An arginine on a loop near the N-terminus marks this site on the bacterial enzyme albonoursin synthase. Around it lie a short stretch carrying a tyrosine, a proline and a phenylalanine, and a long loop near the C-terminus. The binder is a nanobody, numbered sequentially along its chain rather than by an antibody scheme. All complexes here are modeled and all outcomes are predictions, not measurements.

Target sequence: MKFIELAEKRCSIRSFKPDPVPDVLLNEVLTAGSLAPTAKNLQPFQFIVVRAESGLDALSAAYPAPFLREAPVVIVVCVEAEKGWVRKRHDNKNYAEVDAAIAADHMTLAAADLGLGTCWIGAFDPGAVSEAMGLPDGVEPITMLPLGYPNMAGLAKIRKPLEDLVRYEHW

Starting nanobody: QVQLQESGGGLVQAGGSLRLSCAASGSVTSIDLTGWYRQAPGKQRELVAVIEGGETSYADSVKGRFTISRDNAKNTVYLQMDSLRPEDTAVYYCNALIEGPKFGWYWGQGTQVTVSS

Folding the sequences together gives this model.
Amino acid sequence: MKFIELAEKRCSIRSFKPDPVPDVLLNEVLTAGSLAPTAKNLQPFQFIVVRAESGLDALSAAYPAPFLREAPVVIVVCVEAEKGWVRKRHDNKNYAEVDAAIAADHMTLAAADLGLGTCWIGAFDPGAVSEAMGLPDGVEPITMLPLGYPNMAGLAKIRKPLEDLVRYEHW
Amino acid sequence: QVQLQESGGGLVQAGGSLRLSCAASGSVTSIDLTGWYRQAPGKQRELVAVIEGGETSYADSVKGRFTISRDNAKNTVYLQMDSLRPEDTAVYYCNALIEGPKFGWYWGQGTQVTVSS
Repeated sequence: MKFIELAEKRCSIRSFKPDPVPDVLLNEVLTAGSLAPTAKNLQPFQFIVVRAESGLDALSAAYPAPFLREAPVVIVVCVEAEKGWVRKRHDNKNYAEVDAAIAADHMTLAAADLGLGTCWIGAFDPGAVSEAMGLPDGVEPITMLPLGYPNMAGLAKIRKPLEDLVRYEHW
Repeated sequence: QVQLQESGGGLVQAGGSLRLSCAASGSVTSIDLTGWYRQAPGKQRELVAVIEGGETSYADSVKGRFTISRDNAKNTVYLQMDSLRPEDTAVYYCNALIEGPKFGWYWGQGTQVTVSS
């Protein structure tokens, strides 16, 4: 499959089948995330794989979207900000969240390539998710990715025209 | 304080149509990701249609017959149900992410749809 076709195929899934995700497919998704480029190769992220009922219940209590509890697996992508590269010579921007976002999106693309579905969840209460997952100080959740076989087609994409997103030479 | 209220259910003969409404009231800035679910007696709840940011999706069992839409001015989401079948008989619920001072996920209490043969 051409990458453009994969990018078209990957979309947010809002209904999941209860069928378990085979370990080999889960490992391929996680591996894809681990292969993401990162600033200075620092890899300042951790992936929490949640598939026990107690963990899924805890995440569902912290973010009660119905589709989250339907998925047989949830991957919580966390960042360790202190381990991120900081652009100290200029503006002190910390790139850890950028790195973690690339890793998470690699996982969403790999899942779609494997016939699985995901949804990028960002509107959660970070404190509630941190408590549910027992995150230590300095570790922050950036997204939750429910993972499973789609029970319903993903949302039909609506995107701005490309010319509205592209500038040439200058702003 | 924030509530979702479904309306528009009722008894209809097979082949008929109904339009369900899900209206958000209280301290609401906007209604966001909204799904219509249904639950028939003795069955698990299932998602039949979803809308977010103008993007929609439908369960295969209703595709082509049901249309989800949103009126942002009224903070209301609709489900137009055409070509109804006895198998569509269920309690229909809306679930939505509500933006505003009381941000969060809300369920309506449900509206009964009964399709007679």

At the start, binder residues Leu33, Leu47 and Val50 rest against target Arg14, and binder Glu52 forms a salt bridge with it. Binder positions 55 to 57, in CDR2, run along target Ala153 to Arg159. Trp105, in CDR3, covers target Tyr63 to Phe67, while binder Tyr37, Asn95 and Trp107 meet target Pro66. Each variant is built on and compared with the template, the best design so far.

With G54Y, the binder is predicted to bind far worse. This CDR2 position only grazes target Ile158, whether glycine or tyrosine, but neighboring Glu55 loses its packing against target Ala156 and Lys157. The loop may need glycine's backbone freedom to place that neighbor.

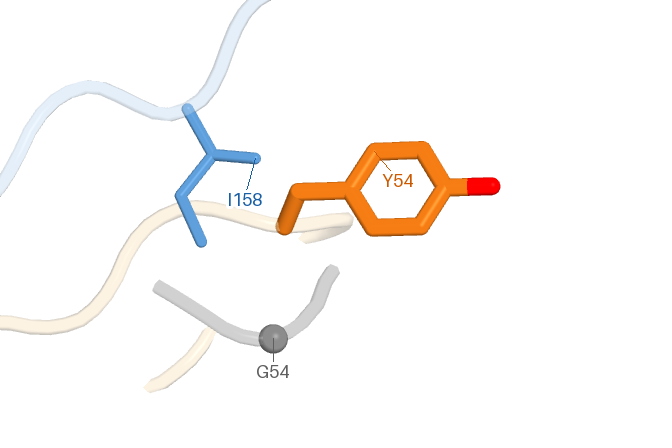
G54Y beside target Ile158, with the old side chain gray, the new one orange and target residues blue. Each close-up shows one of several predicted models, with close polar atoms joined by dashes; the text follows the consensus of the predictions, so the two can differ.

G54H+Y58F+A59L is modeled as weaker than the template. All three CDR2 positions stay marginal, 54 near target Ile158 and the others near target Met152. Losing the glycine again is a plausible cause, but the contacts do not explain the drop.

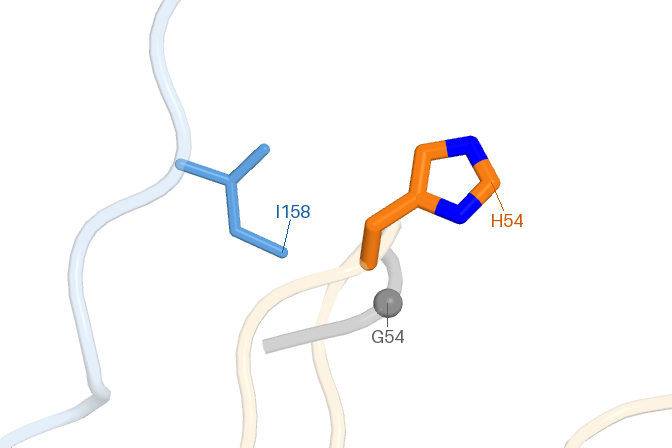
G54H beside target Ile158.

The model suggests that V50T+G54S+T56A leaves affinity far lower, with no reliable binding pose. In the template, Val50 leans on target Arg14 and Thr56 makes a backbone hydrogen bond to target Ala156. Gly54 is replaced too, so no single substitution can be blamed.

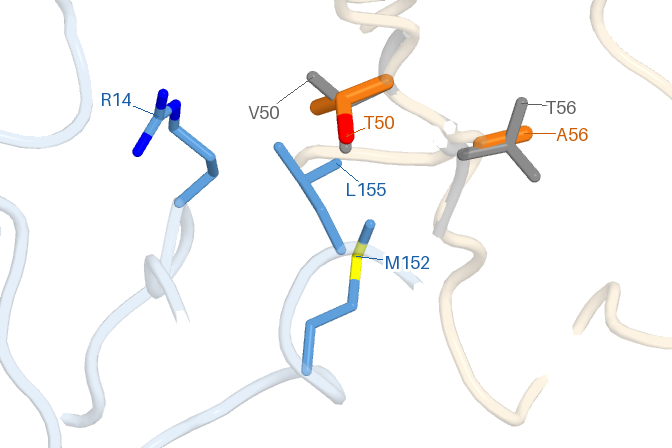
V50T and T56A laid onto the template's pose, near target Arg14, Met152 and Leu155.

As for G54L+E55D+S57F, the binder ends up far worse in the prediction, and its placement is again uncertain. The set removes the glycine, shortens the side chain that reaches target Arg159 and puts a bulky ring where Ser57 meets target Ala153 and Leu155. Any of these could unseat CDR2.

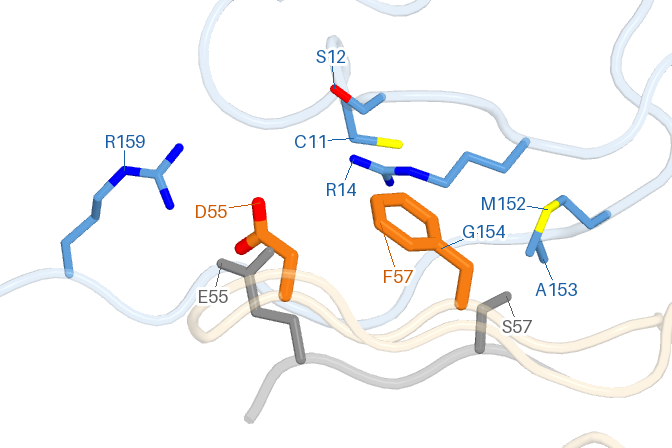
S57F and E55D, with target residues including Arg14, Met152 and Arg159.

Against the template, W105Y is predicted to be much weaker. Tyrosine keeps target Pro64, Ala65 and Pro66 but gives up Tyr63 and Phe67. Binder Leu97 picks up Tyr63, while binder Tyr37 and Asn95 come off Pro66. The single ring seems too small to span what tryptophan's indole covers.

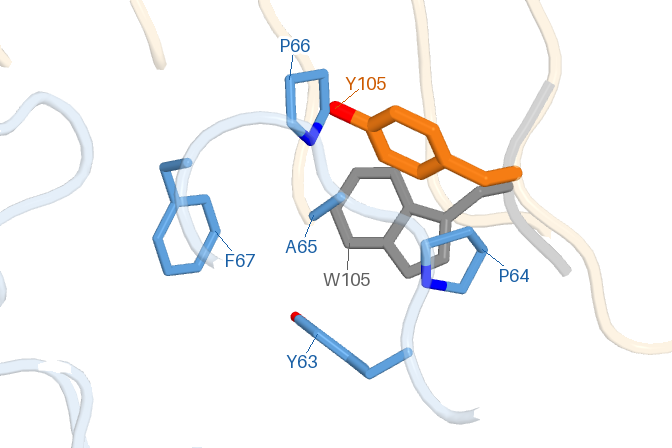
W105Y against target Tyr63 to Phe67.

A59Q raises the computed affinity and becomes the template. Alanine and glutamine alike only brush target Met152 from the end of CDR2, so the contacts offer no explanation for the gain.

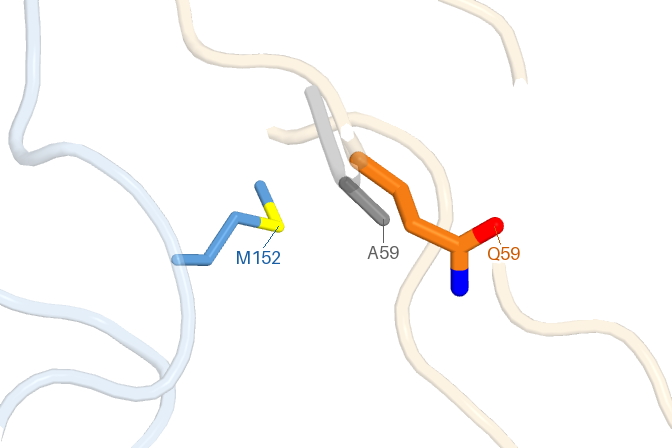
A59Q beside target Met152.

With E55D, the binder is expected to bind worse. Glutamate lies along target Ala156 to Ile158, hydrogen-bonds to the Ile158 backbone and forms a salt bridge with Arg159. Aspartate touches Leu155 and Ile158 but makes neither polar link. The charge is unchanged, so the loss probably comes from shorter reach.

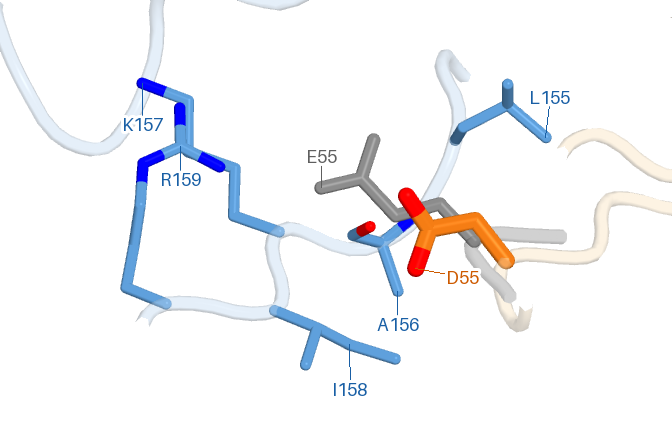
E55D along target Leu155 to Arg159.

S57A comes out stronger in the model and is carried forward with A59Q. Alanine gives up serine's hydrogen bond to the backbone of target Ala153 and stays against Leu155. A methyl group may suit this nonpolar neighbor better than a hydroxyl, which must shed water to bind.

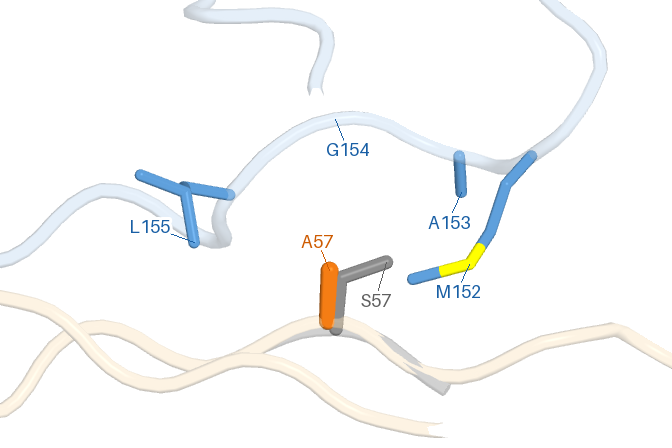
S57A beside target Met152 to Leu155.

The model suggests that W105Y, made on this newer template, lowers affinity. Trp105 here both packs against target Tyr63 and hydrogen-bonds to it. Tyrosine loses those contacts and Phe67, settling over Pro64 to Pro66. Binder Leu97 again moves onto Tyr63 and binder Asn95 leaves Pro66, which supports the case for the larger ring.

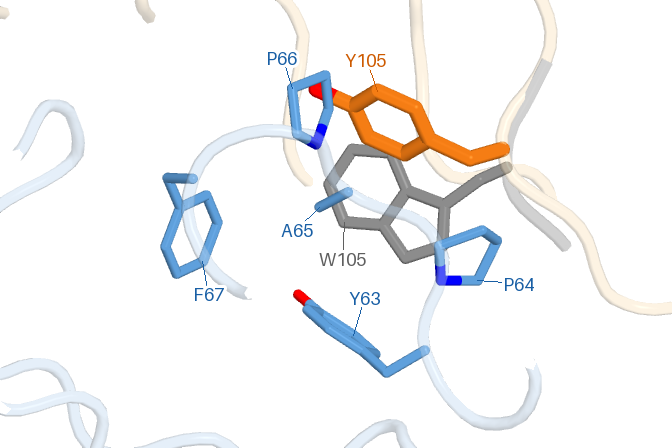
W105Y on the newer template, against target Tyr63 to Phe67.

As for L33R+Y58L+L97I, predicted binding ends up far worse. In CDR1, Leu33 lies against target Arg14 and Phe67. Arginine there gains a hydrogen bond to target Tyr63 but brings a positive charge close to Arg14. Positions 58 and 97 remain peripheral, while binder Trp105 loses Phe67 and its bond to Tyr63, and Asn95 leaves Pro66. Repulsion is a likely contributor, though it is not isolated here.

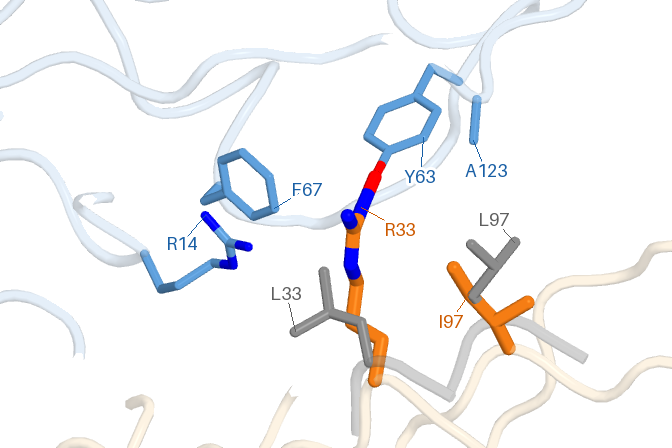
L33R and L97I among target Arg14, Tyr63, Phe67 and Ala123.

L33E+V50F+E55Q is computed to be stronger than the template and replaces it. Glu33 forms a salt bridge with target Arg14, taking over from binder Glu52. Phe50 lies against both Arg14 and Phe67, supplying the nonpolar contact that Leu33 used to make. Gln55, as long as glutamate, keeps the packing and the bond to the target Ile158 backbone, and meets Arg159 with a hydrogen bond instead of a salt bridge. The gain belongs to the three together.

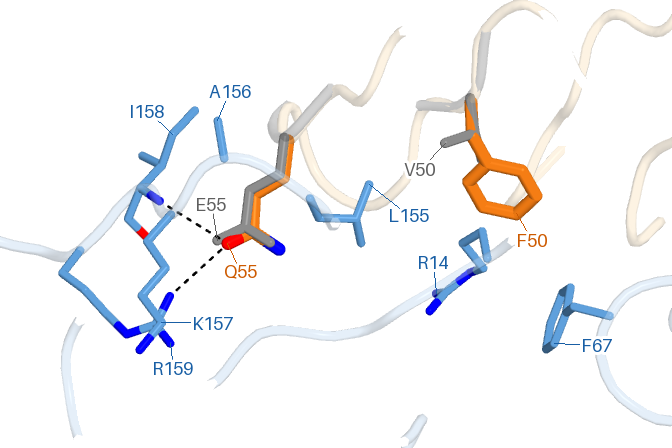
E55Q and V50F, with target Arg14, Phe67 and Leu155 to Arg159.

T56K+F103K+W105Y leaves the modeled affinity lower. Lys56 keeps the backbone bond to target Ala156. In CDR3, Phe103 rests on target Ala123, which lysine hardly reaches. Tyr105 holds target Tyr63 this time but still misses Phe67, and binder Glu52 regains its bridge to Arg14. Reduced aromatic cover is a plausible cause.

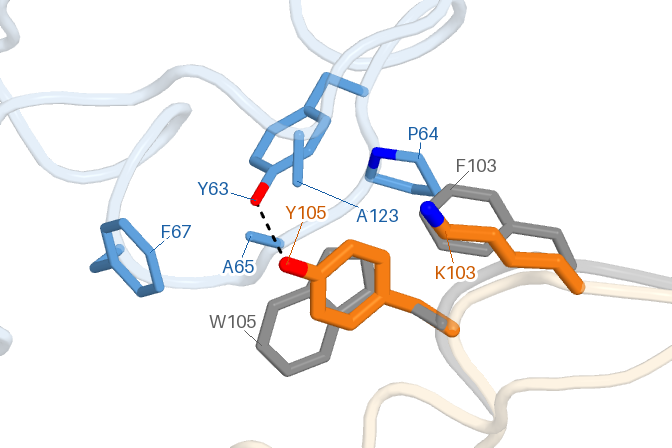
W105Y and F103K near target Tyr63, Phe67 and Ala123.

With E33R, the binder is predicted to bind worse. The salt bridge to target Arg14 gives way to two positive charges close together. Binder Glu52 pairs with Arg14 and touches target Leu155, apparently without making up the loss. This lone substitution shows acid favored over arginine at 33, most likely because of charge.

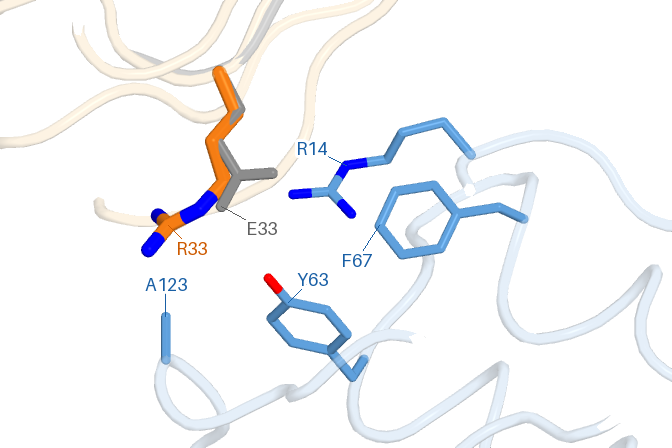
E33R with target Arg14, Tyr63, Phe67 and Ala123.

F50S+Q55N+Y58G is far weaker than the template in the model. Serine abandons target Arg14 and Phe67, merely skimming Met152. Asn55 keeps the hydrogen bonds to target Ile158 and Arg159 but loses the packing along that loop. Gly58 adds a backbone bond to target Ala153, binder Ala57 moves from Leu155 to Met152, and Trp105 gains Pro66. The pattern suggests that hydrogen bonds cannot replace so much lost packing.

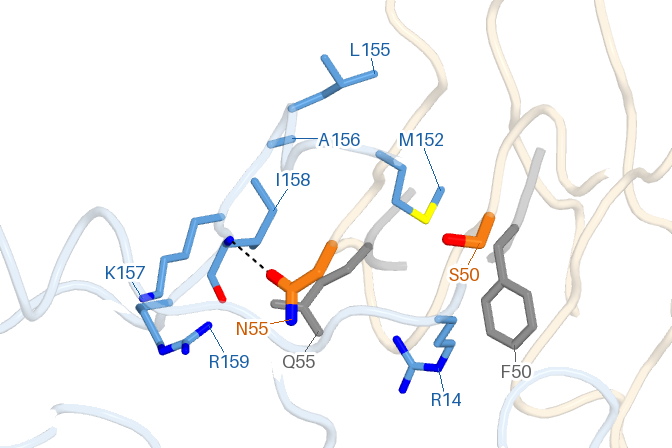
Q55N and F50S, with target Arg14, Met152 and Leu155 to Arg159.

The model suggests that Y58V leaves affinity about where it was, and the template keeps Tyr58. Either side chain makes only glancing contact with target Met152, so the ring seems to add little.

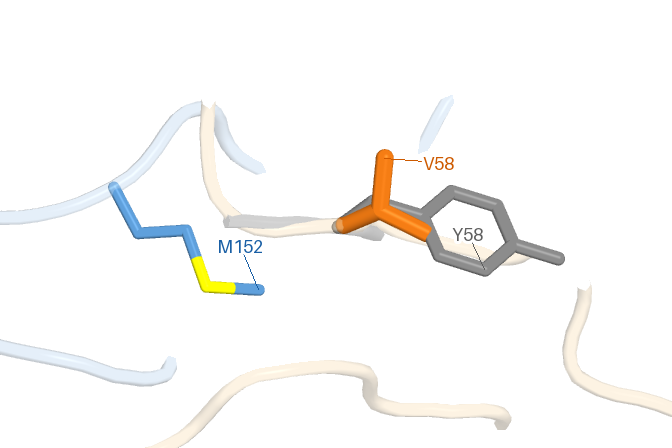
Y58V beside target Met152.

As for A57R+N95L+F103L, the binder ends up with far worse predicted binding, and its pose shifts. Ala57 fits against target Gly154 and Leu155, whereas arginine stretches to Ile158 and brings its charge near Arg14. The leucines keep target Pro66 and Ala123. Binder Tyr37, Leu47 and Phe50 lose Pro66, Arg14 and Phe67 respectively, and new contacts, including the Glu52 bridge to Arg14, do not appear to compensate. Arginine's bulk and charge are the likeliest cause, though neither leucine is tested alone.

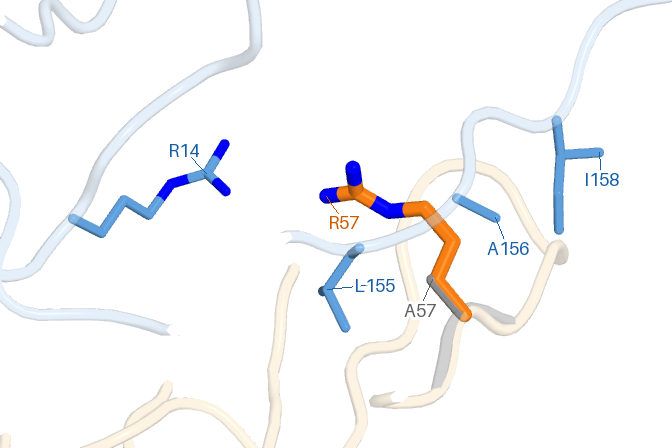
A57R near target Arg14, Leu155, Ala156 and Ile158, with the old binder laid onto the new pose.

T56I is predicted to be roughly equivalent to the template and is not kept. The hydrogen bond to target Ala156 survives, as expected for a bond between backbones. Binder Phe103 slips off target Ala123 without an evident penalty.

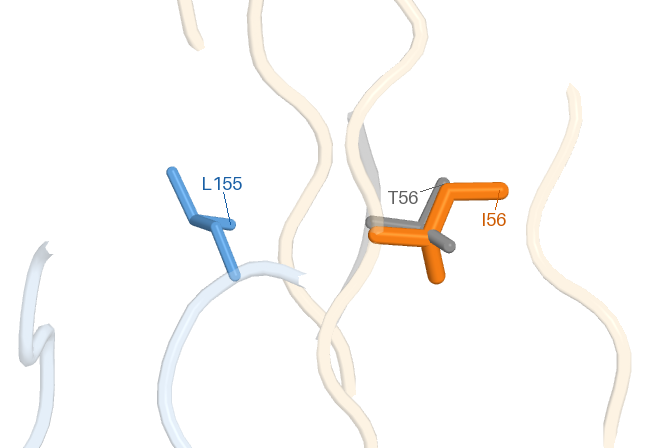
T56I beside target Leu155.

The best design overall carries L33E+V50F+E55Q+S57A+A59Q. It is predicted to bind far better than the starting nanobody, and its interface is modeled with confidence.

Final nanobody: QVQLQESGGGLVQAGGSLRLSCAASGSVTSIDETGWYRQAPGKQRELVAFIEGGQTAYQDSVKGRFTISRDNAKNTVYLQMDSLRPEDTAVYYCNALIEGPKFGWYWGQGTQVTVSS

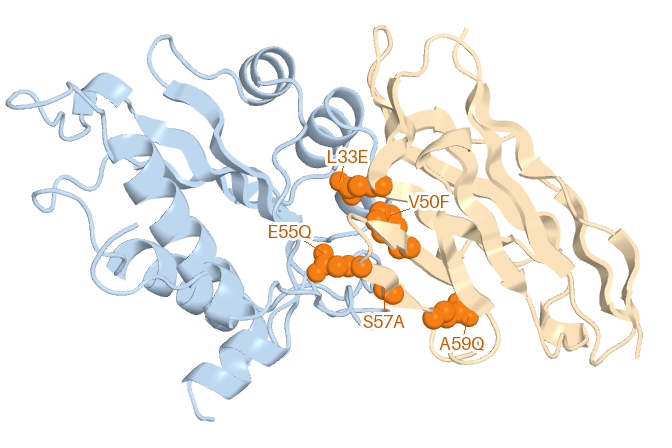
The final complex, with the target pale blue, the binder pale orange and side chains that differ from the start as orange spheres.

Around target Arg14, the predictions favor an acid at binder position 33 together with an aromatic ring at 50 that also reaches Phe67. Over target Tyr63 to Phe67 they favor tryptophan at 105, with binder Tyr37, Asn95 and Trp107 gathered on Pro66. Along the target's C-terminal loop, they favor a side chain of glutamine or glutamate length at 55, a small nonpolar one at 57 and a backbone at 56 placed to bond with Ala156. Glutamine at 59 is favored for reasons that remain unclear, while 56 tolerates isoleucine and 58 valine.

The predictions count against arginine near target Arg14, tyrosine at binder position 105 and a shorter side chain at 55. They also favor leaving Gly54 alone, since every variant that replaces it fares worse, although only tyrosine is tested there by itself.